Nanobody mutations at the surface of a response regulatory domain

The target is a response regulatory domain-containing protein from Betaproteobacteria, possibly just one domain of it: MLVDDNEADNVFHEIMIRRAGFTGDVLIFDNGVDALDFMRQDQLRLPTCIFLDINMPMLDGFEVAIQAAPLLEGRDTTVLVMLTSSGSPQDRERAAQIPVISGYVTKPLAAALVRDMLAA

The starting binder is a nanobody (VHH): QVQLVESGGGLVQAGGSLRLSCAASERDDNIQAMGWFRQAPGKEREFVAAINLITGSTDYADSVKGRFTISRDNNKNTISLQMNSLKPEDTAVYYCAASYLFRDLRRRSRYHHWGQGTQVTVSS

Co-folded model of the target and the binder:
């Protein structure tokens, strides 16, 4: 699942996910409101990795993560990872303090990193 | 490509101490946690300790809590495991591991890179 208002980043990251050998569904949302609405419909029945950008209009990535927390509670097979251009130590530390957030990756999401994550 | 190299293993008498080190072959800013696992003969690899490289927060298996201390070097590429009050049941191959994640670090599946292991033997 990719949540990012940048269409070019979504296209690039989907390509990288496919090049890493992932053959499942890649869900793309260009805003946090639509991503949250999808989560509310209990559509996450499979093991899911959510890549969430910080800088988005209306709801930023941290606001999306905080609102997603009750929707993802008890879903042991779902992992939420920040995927952002921000290398800020403050943003990394903020992410580490939010229990629903399990990781923080700076763009670009390289196929090698996705491959390493899938191999685990 | 990140490679992890453990060092500091060996033979020690019960009640003794050892310090293990784990060095990453190259810097990877996406590695956000590191940990130690161990595997005794005929047993599954078990969690020992983990450190969140962002916050410095640590976690320990109950069997080693109060005896073992995980720490990081200021340059972020090296972690250590100080093992005190060693017991024969601590005898195992100790593996360093690295994760792109910083949650649920007791689970082996959270780790994406593994070292080759270093033998620790505690004699009675």
């Amino acid at each position: 699942m990719l949540v990012d208002d940048n269409e070019a980043d979504n296209v690039f990251h989907e390509i990288m996910i496919r090049r890493a050998g992932f053959t499942g569904d890649v869900l793309i949302f260009d805003n946090g409101v639509d991503a949250l609405d999808f989560m509310r419909q209990d559509q996450l029945r499979l093991p899911t990795c959510i890549f969430l950008d910080i800088n988005m209009p209306m709801l930023d990535g941290f606001e999306v993560a905080i609102q997603a927390a009750p929707l993802l509670e008890g879903r042991d097979t779902t992992v939420l990872v920040m995927l952002t251009s921000s290398g800020s130590p403050q943003d990394r530390e903020r992410a580490a303090q939010i229990p629903v957030i399990s990781g923080y990756v700076t763009k670009p999401l390289a196929a090698a990193l996705v491959r390493d994550m899938l191999a685990a | 490509q990140v490679q992890l190299v453990e060092s500091g293993g060996g033979l020690v008498q019960a009640g003794g101490s050892l310090r293990l080190s784990c060095a990453a072959s190259e810097r990877d800013d996406n590695i956000q946690a590191m940990g130690w696992f161990r595997q005794a003969p005929g047993k599954e690899r078990e969690f020992v300790a983990a450190i969140n490289l962002i916050t410095g927060s640590t976690d320990y298996a109950d069997s080693v809590k109060g005896r073992f201390t995980i720490s990081r070097d200021n340059n972020k590429n090296t972690i250590s495991l100080q093992m005190n009050s060693l017991k024969p049941e601590d005898t195992a191959v100790y593996y360093c591991a690295a994760s792109y994640l910083f949650r649920d670090l007791r689970r082996r599946s959270r780790y994406h890179h593994w070292g080759q292991g270093t033998q620790v033997t505690v004699s009675s």

The site comprises a target strand around Gly103 and Tyr104, the loop leading into it, and two helices, one carrying Arg92 and Ala96, the other Leu113 and Asp116. The binder's CDR3 loop supplies most of the contacts, assisted by CDR1 and CDR2. Numbering is sequential along each chain and follows no antibody scheme.

Every outcome comes from a prediction of the interface, and every structure is likewise computed rather than measured. Each mutant is compared with its parent, the best design so far.

1. The mutant p.Leu101Gly/p.Tyr111Asn changes CDR3, where Leu101 rests against target Val79 and Ser102, and Tyr111 grazes target Ala120. It scores far below the parent and is dropped. No reliable pose emerges. Losing nonpolar bulk may weaken the interface or loosen the loop, but the two mutations cannot be separated.

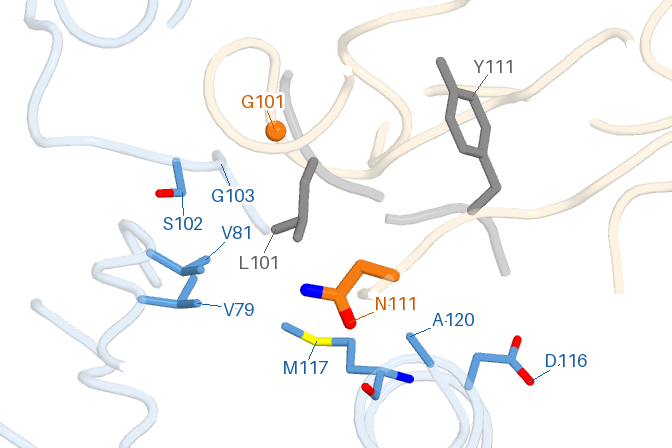
The p.Leu101Gly/p.Tyr111Asn mutations, with old side chains gray, new ones orange, and target residues including Val79, Ser102 and Ala120 blue. Throughout, dashed lines are the polar contacts of just the one model drawn; the text goes by what most predictions agree on, which may be fewer bonds.

2. In CDR1, p.Gln32Leu replaces a glutamine that lies against target Gly103 and Tyr104 and hydrogen-bonds to the latter's backbone. The mutation is predicted to be helpful and is carried forward. Leucine keeps the packing without the hydrogen bond, so a shorter side chain may simply fit better beside this strand.

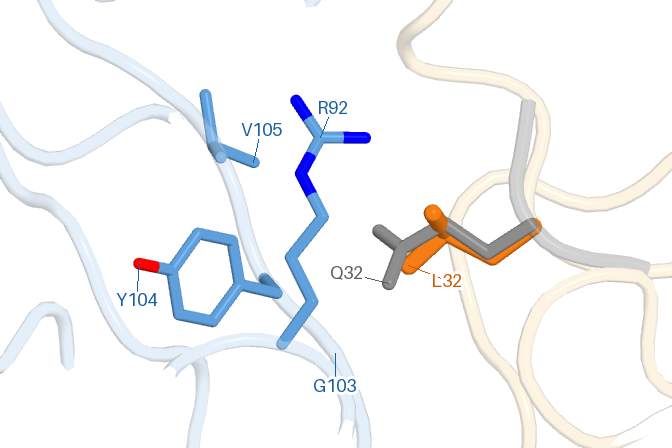
The p.Gln32Leu mutation with target Arg92, Gly103, Tyr104 and Val105.

3. With p.Leu32Tyr/p.Ser109Asn, the leucine on target Gly103 and Tyr104 changes along with a CDR3 serine that skims target Ala120. This mutant scores below the parent, which stands. Tyr32 meets target Arg92 and Tyr104 and restores the backbone hydrogen bond, but leaves target Gly103. Binder Asn109 stays peripheral, and binder Ile54 picks up target Glu93. The ring may be too bulky, although its effect is not isolated.

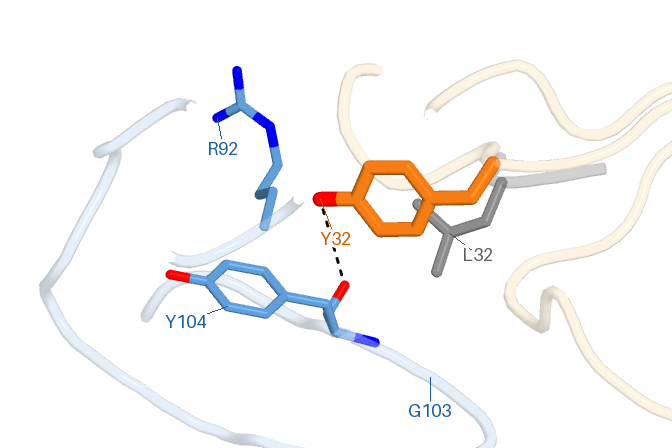
The p.Leu32Tyr mutation with target Arg92, Gly103 and Tyr104.

4. The CDR3 mutation p.Phe102Ile removes a ring that contacts target Ala95, Ala96, Ile101, Ser102 and Gly103, at a position whose backbone hydrogen-bonds to that of target Ser102. It is predicted to be harmful and is discarded. The mutant cannot be placed with confidence. Isoleucine is hydrophobic too, but it is shorter and branches next to the backbone, a shape that may suit this surface poorly.

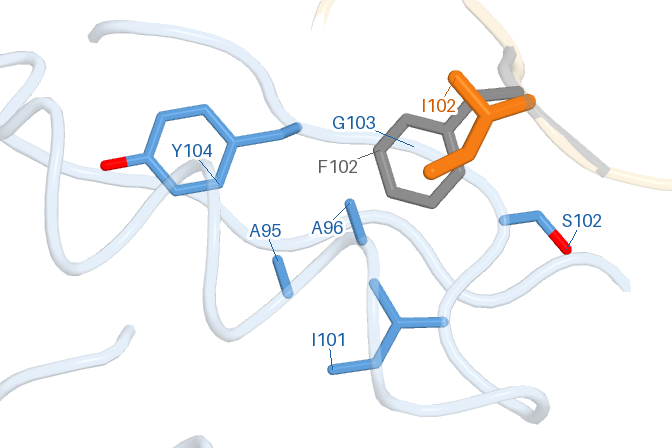
The p.Phe102Ile mutation with target Ala95, Ala96, Ser102 and Gly103.

5. In p.Asp29Arg/p.Leu101Thr, a CDR1 aspartate that brushes target Arg92 changes together with the leucine on target Val79 and Ser102. The pair scores far below the parent and is not kept. Its pose is uncertain. Arginine might repel target Arg92, and the small, polar threonine might cover the strand less well; either could account for the loss.

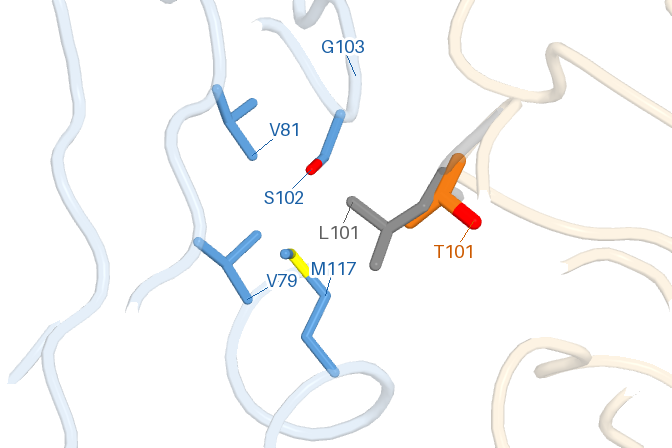
The p.Leu101Thr mutation with target Val79, Val81 and Ser102.

6. On its own, p.Tyr111Lys replaces the CDR3 tyrosine that only grazes target Ala120. The change is predicted to be very harmful, so tyrosine stays. There is no dependable pose, and such a faint contact does not explain the result. Perhaps a largely nonpolar side chain here supports the shape of CDR3 in a way that charged lysine cannot.

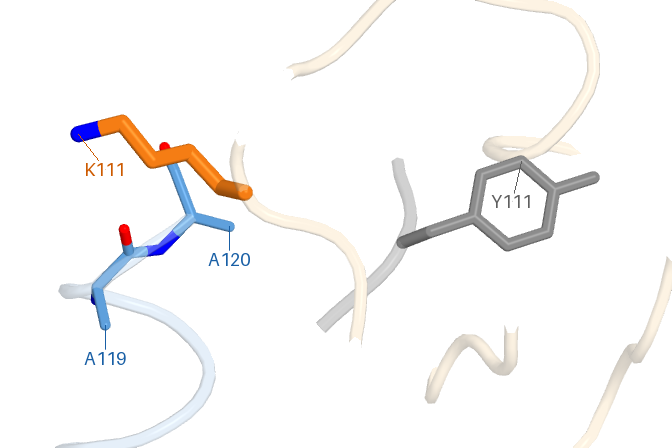
The p.Tyr111Lys mutant laid onto the parent's pose, with target Ala119 and Ala120.

7. Next, p.Tyr100Asp alters a CDR3 tyrosine that leans on target Leu113 and Asp116 and hydrogen-bonds to that aspartate. Scoring far below the parent, the mutant is set aside. No convincing complex is predicted. Aspartate probably both sacrifices the ring's packing and brings a negative charge up to the target's own.

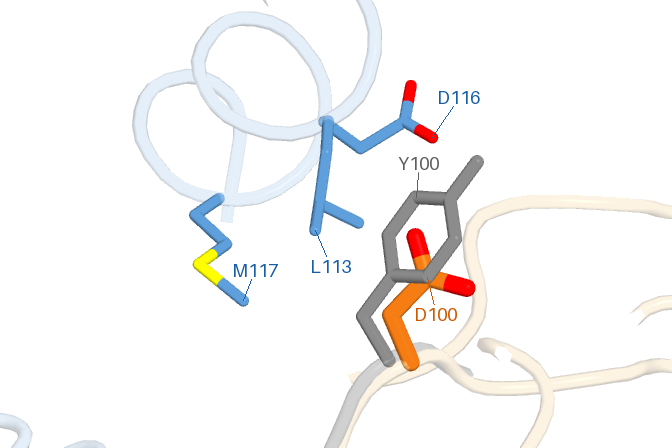
The p.Tyr100Asp mutation with target Leu113, Asp116 and Met117.

8. The mutant p.Leu32Asn/p.His113Lys changes the leucine on target Gly103 and Tyr104, plus a CDR3 histidine in marginal contact with target Asp116. It scores above the parent and takes its place. Asn32 hydrogen-bonds to target Arg92 and the backbone of target Tyr104, while Lys113 forms a salt bridge with target Asp116. Binder Asn30 gains packing on target Val105 and hydrogen bonds to the backbone and side chain of target Thr106; binder His112 loses target Ala120. Better polar pairing may explain the gain, though this comparison credits neither mutation alone.

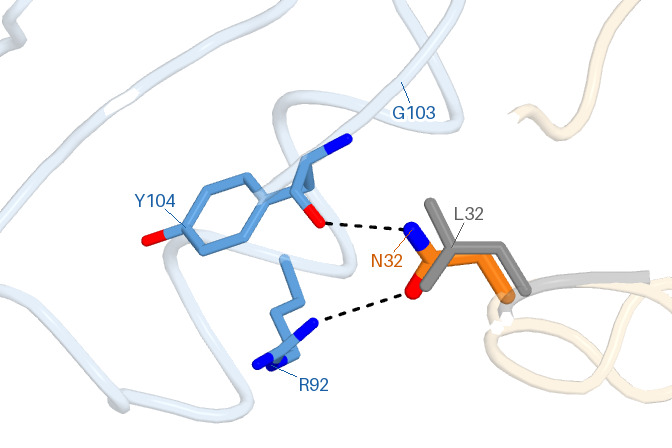
The p.Leu32Asn mutation with target Arg92, Gly103 and Tyr104.

9. In CDR2, p.Ile54Thr replaces an isoleucine that sits against target Arg92 and Ala96. The mutation is predicted to be harmful and is left behind. Threonine still touches target Arg92 but exchanges Ala96 for Glu93 on that helix. The larger, nonpolar isoleucine probably covers the helix surface better.

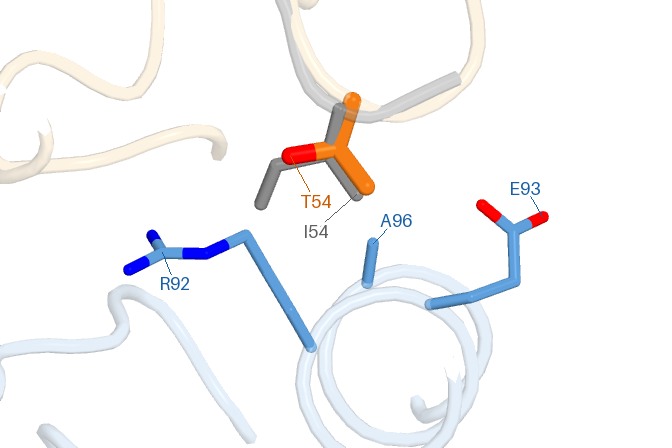
The p.Ile54Thr mutation with target Arg92, Glu93 and Ala96.

10. The CDR3 arginine changed by p.Arg103Tyr touches target Ser102 and hydrogen-bonds to the backbones of target Ala96, Ile98, Pro99 and Ile101. This mutant scores far below the parent, so arginine is retained. Tyrosine preserves only the contact with target Ser102. Arginine can donate hydrogen bonds to several carbonyls where a helix ends, a role that a single hydroxyl presumably cannot fill.

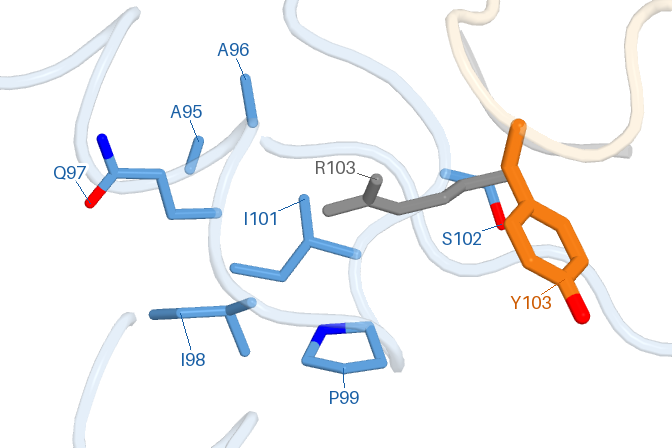
The p.Arg103Tyr mutation with target Ala96, Ile98, Pro99, Ile101 and Ser102.

11. With p.Leu101Arg, a charge replaces the leucine that, in this parent, contacts target Ser102. The predicted effect is very harmful, and the parent is unchanged. The model finds no trustworthy pose. A long, charged side chain likely fits badly near the target's nonpolar Val79 and Val81.

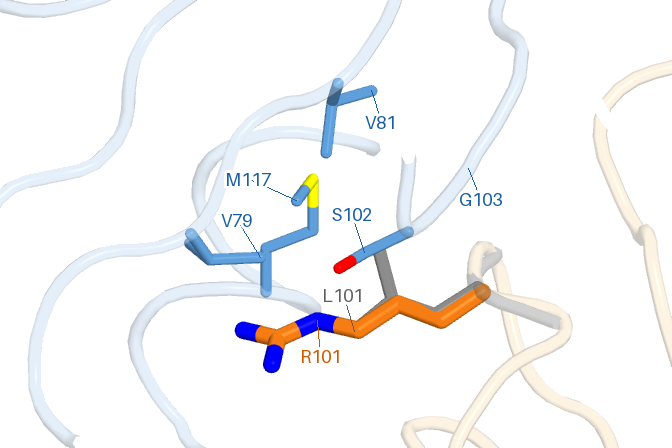
The p.Leu101Arg mutation with target Val79, Val81, Ser102 and Met117.

12. The mutant p.Arg103Glu/p.His112Phe alters the arginine bonded to the target loop's backbone and a CDR3 histidine lying on target Asp116 and Met117. It scores far below the parent and is dropped. Glu103 touches only target Ser102, whereas Phe112 keeps the histidine's contacts and adds target Ala120. The lost hydrogen bonds are the likelier cause, as in mutant 10, but Phe112 is not tested alone.

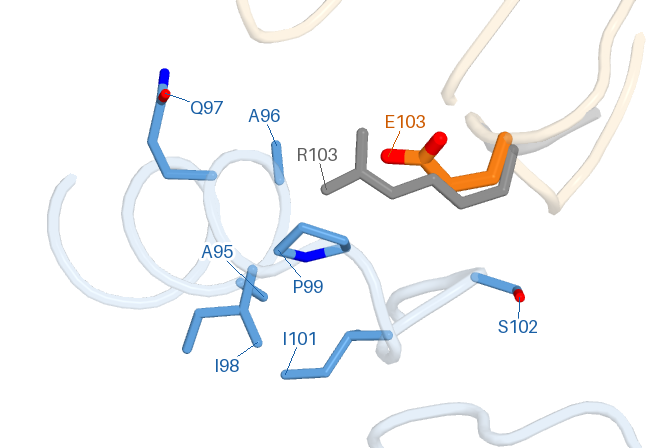
The p.Arg103Glu mutation with target Ala96, Ile98, Pro99, Ile101 and Ser102.

13. In p.Lys113Gly, the side chain that forms the salt bridge with target Asp116 is removed. The mutation is predicted to be harmless, scoring about level with the parent, which keeps its place. Glycine makes no lasting target contact, and binder Asn32, Ile54 and Phe102 lose their links to target Arg92, Ala96 and Ala95, respectively. The salt bridge appears dispensable, which points toward Asn32 as the source of the gain in mutant 8.

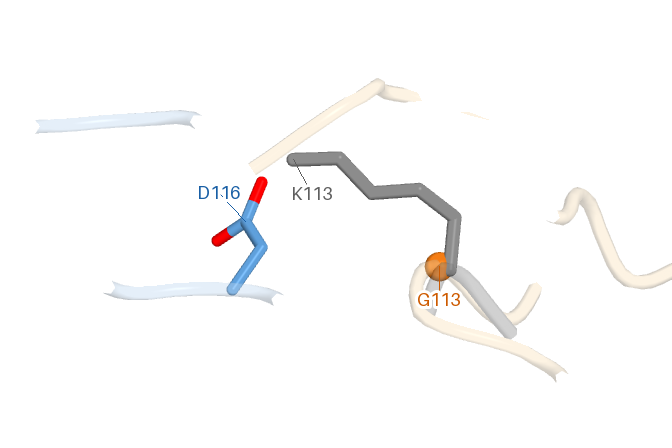
The p.Lys113Gly mutation with target Asp116.

14. Two CDR3 rings change in p.Tyr100Leu/p.Phe102Ala: Tyr100, now on target Leu113, Asp116 and Met117, and Phe102, which spans the target's Ala96 helix and Gly103 strand. Together the mutations are predicted to be very harmful, and neither is kept. The pose is unresolved. Smaller side chains probably leave both patches underfilled, and leucine cannot hydrogen-bond to target Asp116, but each mutation's share is unknown.

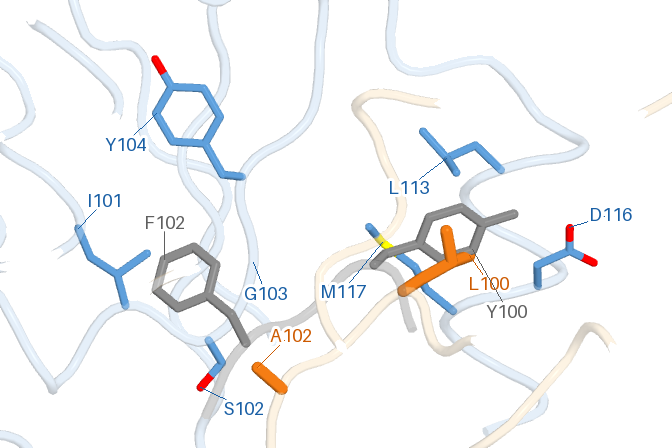
The p.Tyr100Leu/p.Phe102Ala mutations with target Ser102, Gly103, Leu113 and Asp116.

15. The mutant p.Asn32Lys/p.Arg108Glu replaces the asparagine bonded to target Arg92 and Tyr104, along with a CDR3 arginine that has no stable target contact. It scores far below the parent and is discarded. No clear binding arrangement is predicted. Lysine may be too long or be repelled by target Arg92, while the charge reversal at binder position 108 could disturb CDR3.

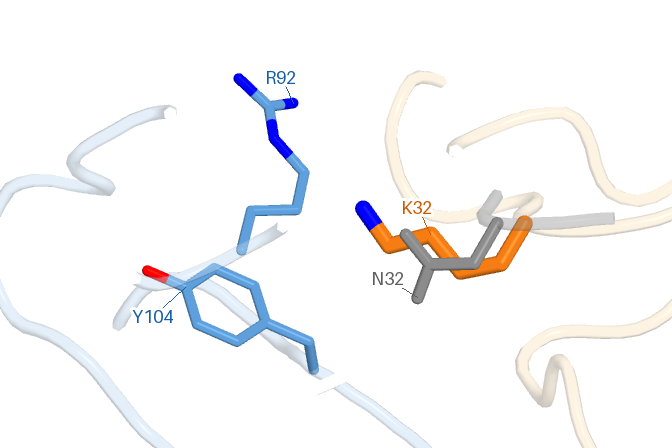
The p.Asn32Lys mutation with target Arg92 and Tyr104.

16. In p.Phe102Met/p.Tyr111Ile, the ring on target Ala95, Ala96, Ile101, Ser102 and Gly103 changes together with the tyrosine at the edge of target Ala120. The mutant scores above the parent, and both mutations are kept. Met102 retains target Ala96, Ser102 and Gly103 and the backbone hydrogen bond; Ile111 remains peripheral. Binder Arg110 gains a hydrogen bond to the backbone of target Asp76, while binder Asn32, Ile54 and Arg103 lose target Arg92, Ala96 and Pro99, respectively. Flexible methionine and nonpolar isoleucine may let CDR3 settle better, but the contacts give no clear explanation and neither mutation is isolated.

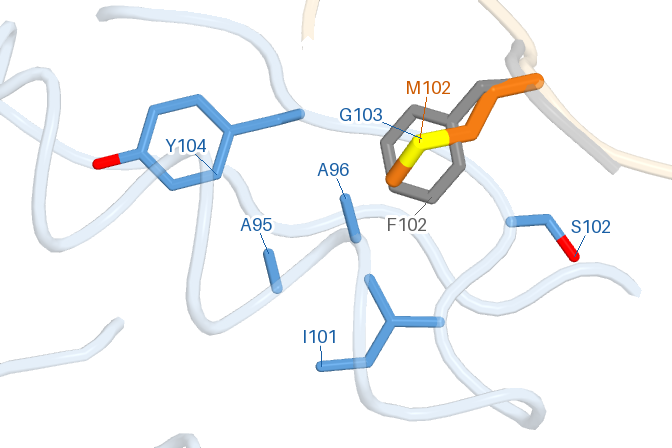
The p.Phe102Met mutation with target Ala95, Ala96, Ser102 and Gly103.

The best design overall is mutant 16, which carries p.Gln32Asn/p.Phe102Met/p.Tyr111Ile/p.His113Lys relative to the start. It scores far above the starting nanobody, with moderate confidence in its predicted interface.

Its sequence is: QVQLVESGGGLVQAGGSLRLSCAASERDDNINAMGWFRQAPGKEREFVAAINLITGSTDYADSVKGRFTISRDNNKNTISLQMNSLKPEDTAVYYCAASYLMRDLRRRSRIHKWGQGTQVTVSS

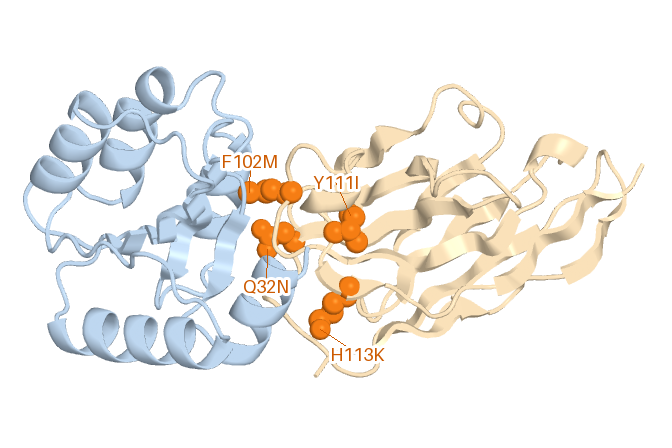
The whole final complex, with the target pale blue, the binder pale orange, and side chains that differ from the start as orange spheres.

The predictions favor an interface carried by binder positions 100 to 103. They prefer tyrosine at 100 against target Leu113 and Asp116, nonpolar leucine at 101, and a long hydrophobic side chain, methionine or phenylalanine, at 102, where the backbone pairs with target Ser102. At 103 they favor arginine, donating hydrogen bonds to the target loop's backbone.

Around this core, the favored binder has a compact residue at 32, with asparagine in the best designs, isoleucine at 54, and a largely nonpolar residue at 111 despite its scant target contact. A salt bridge from binder position 113 appears optional. The predictions argue against a negative charge at binder position 100, a positive charge at 101 or 111, branching next to the backbone at 102, and giving up Arg103. Less certainly, because those mutations come paired with others, they also disfavor a bulky or positively charged residue at binder position 32.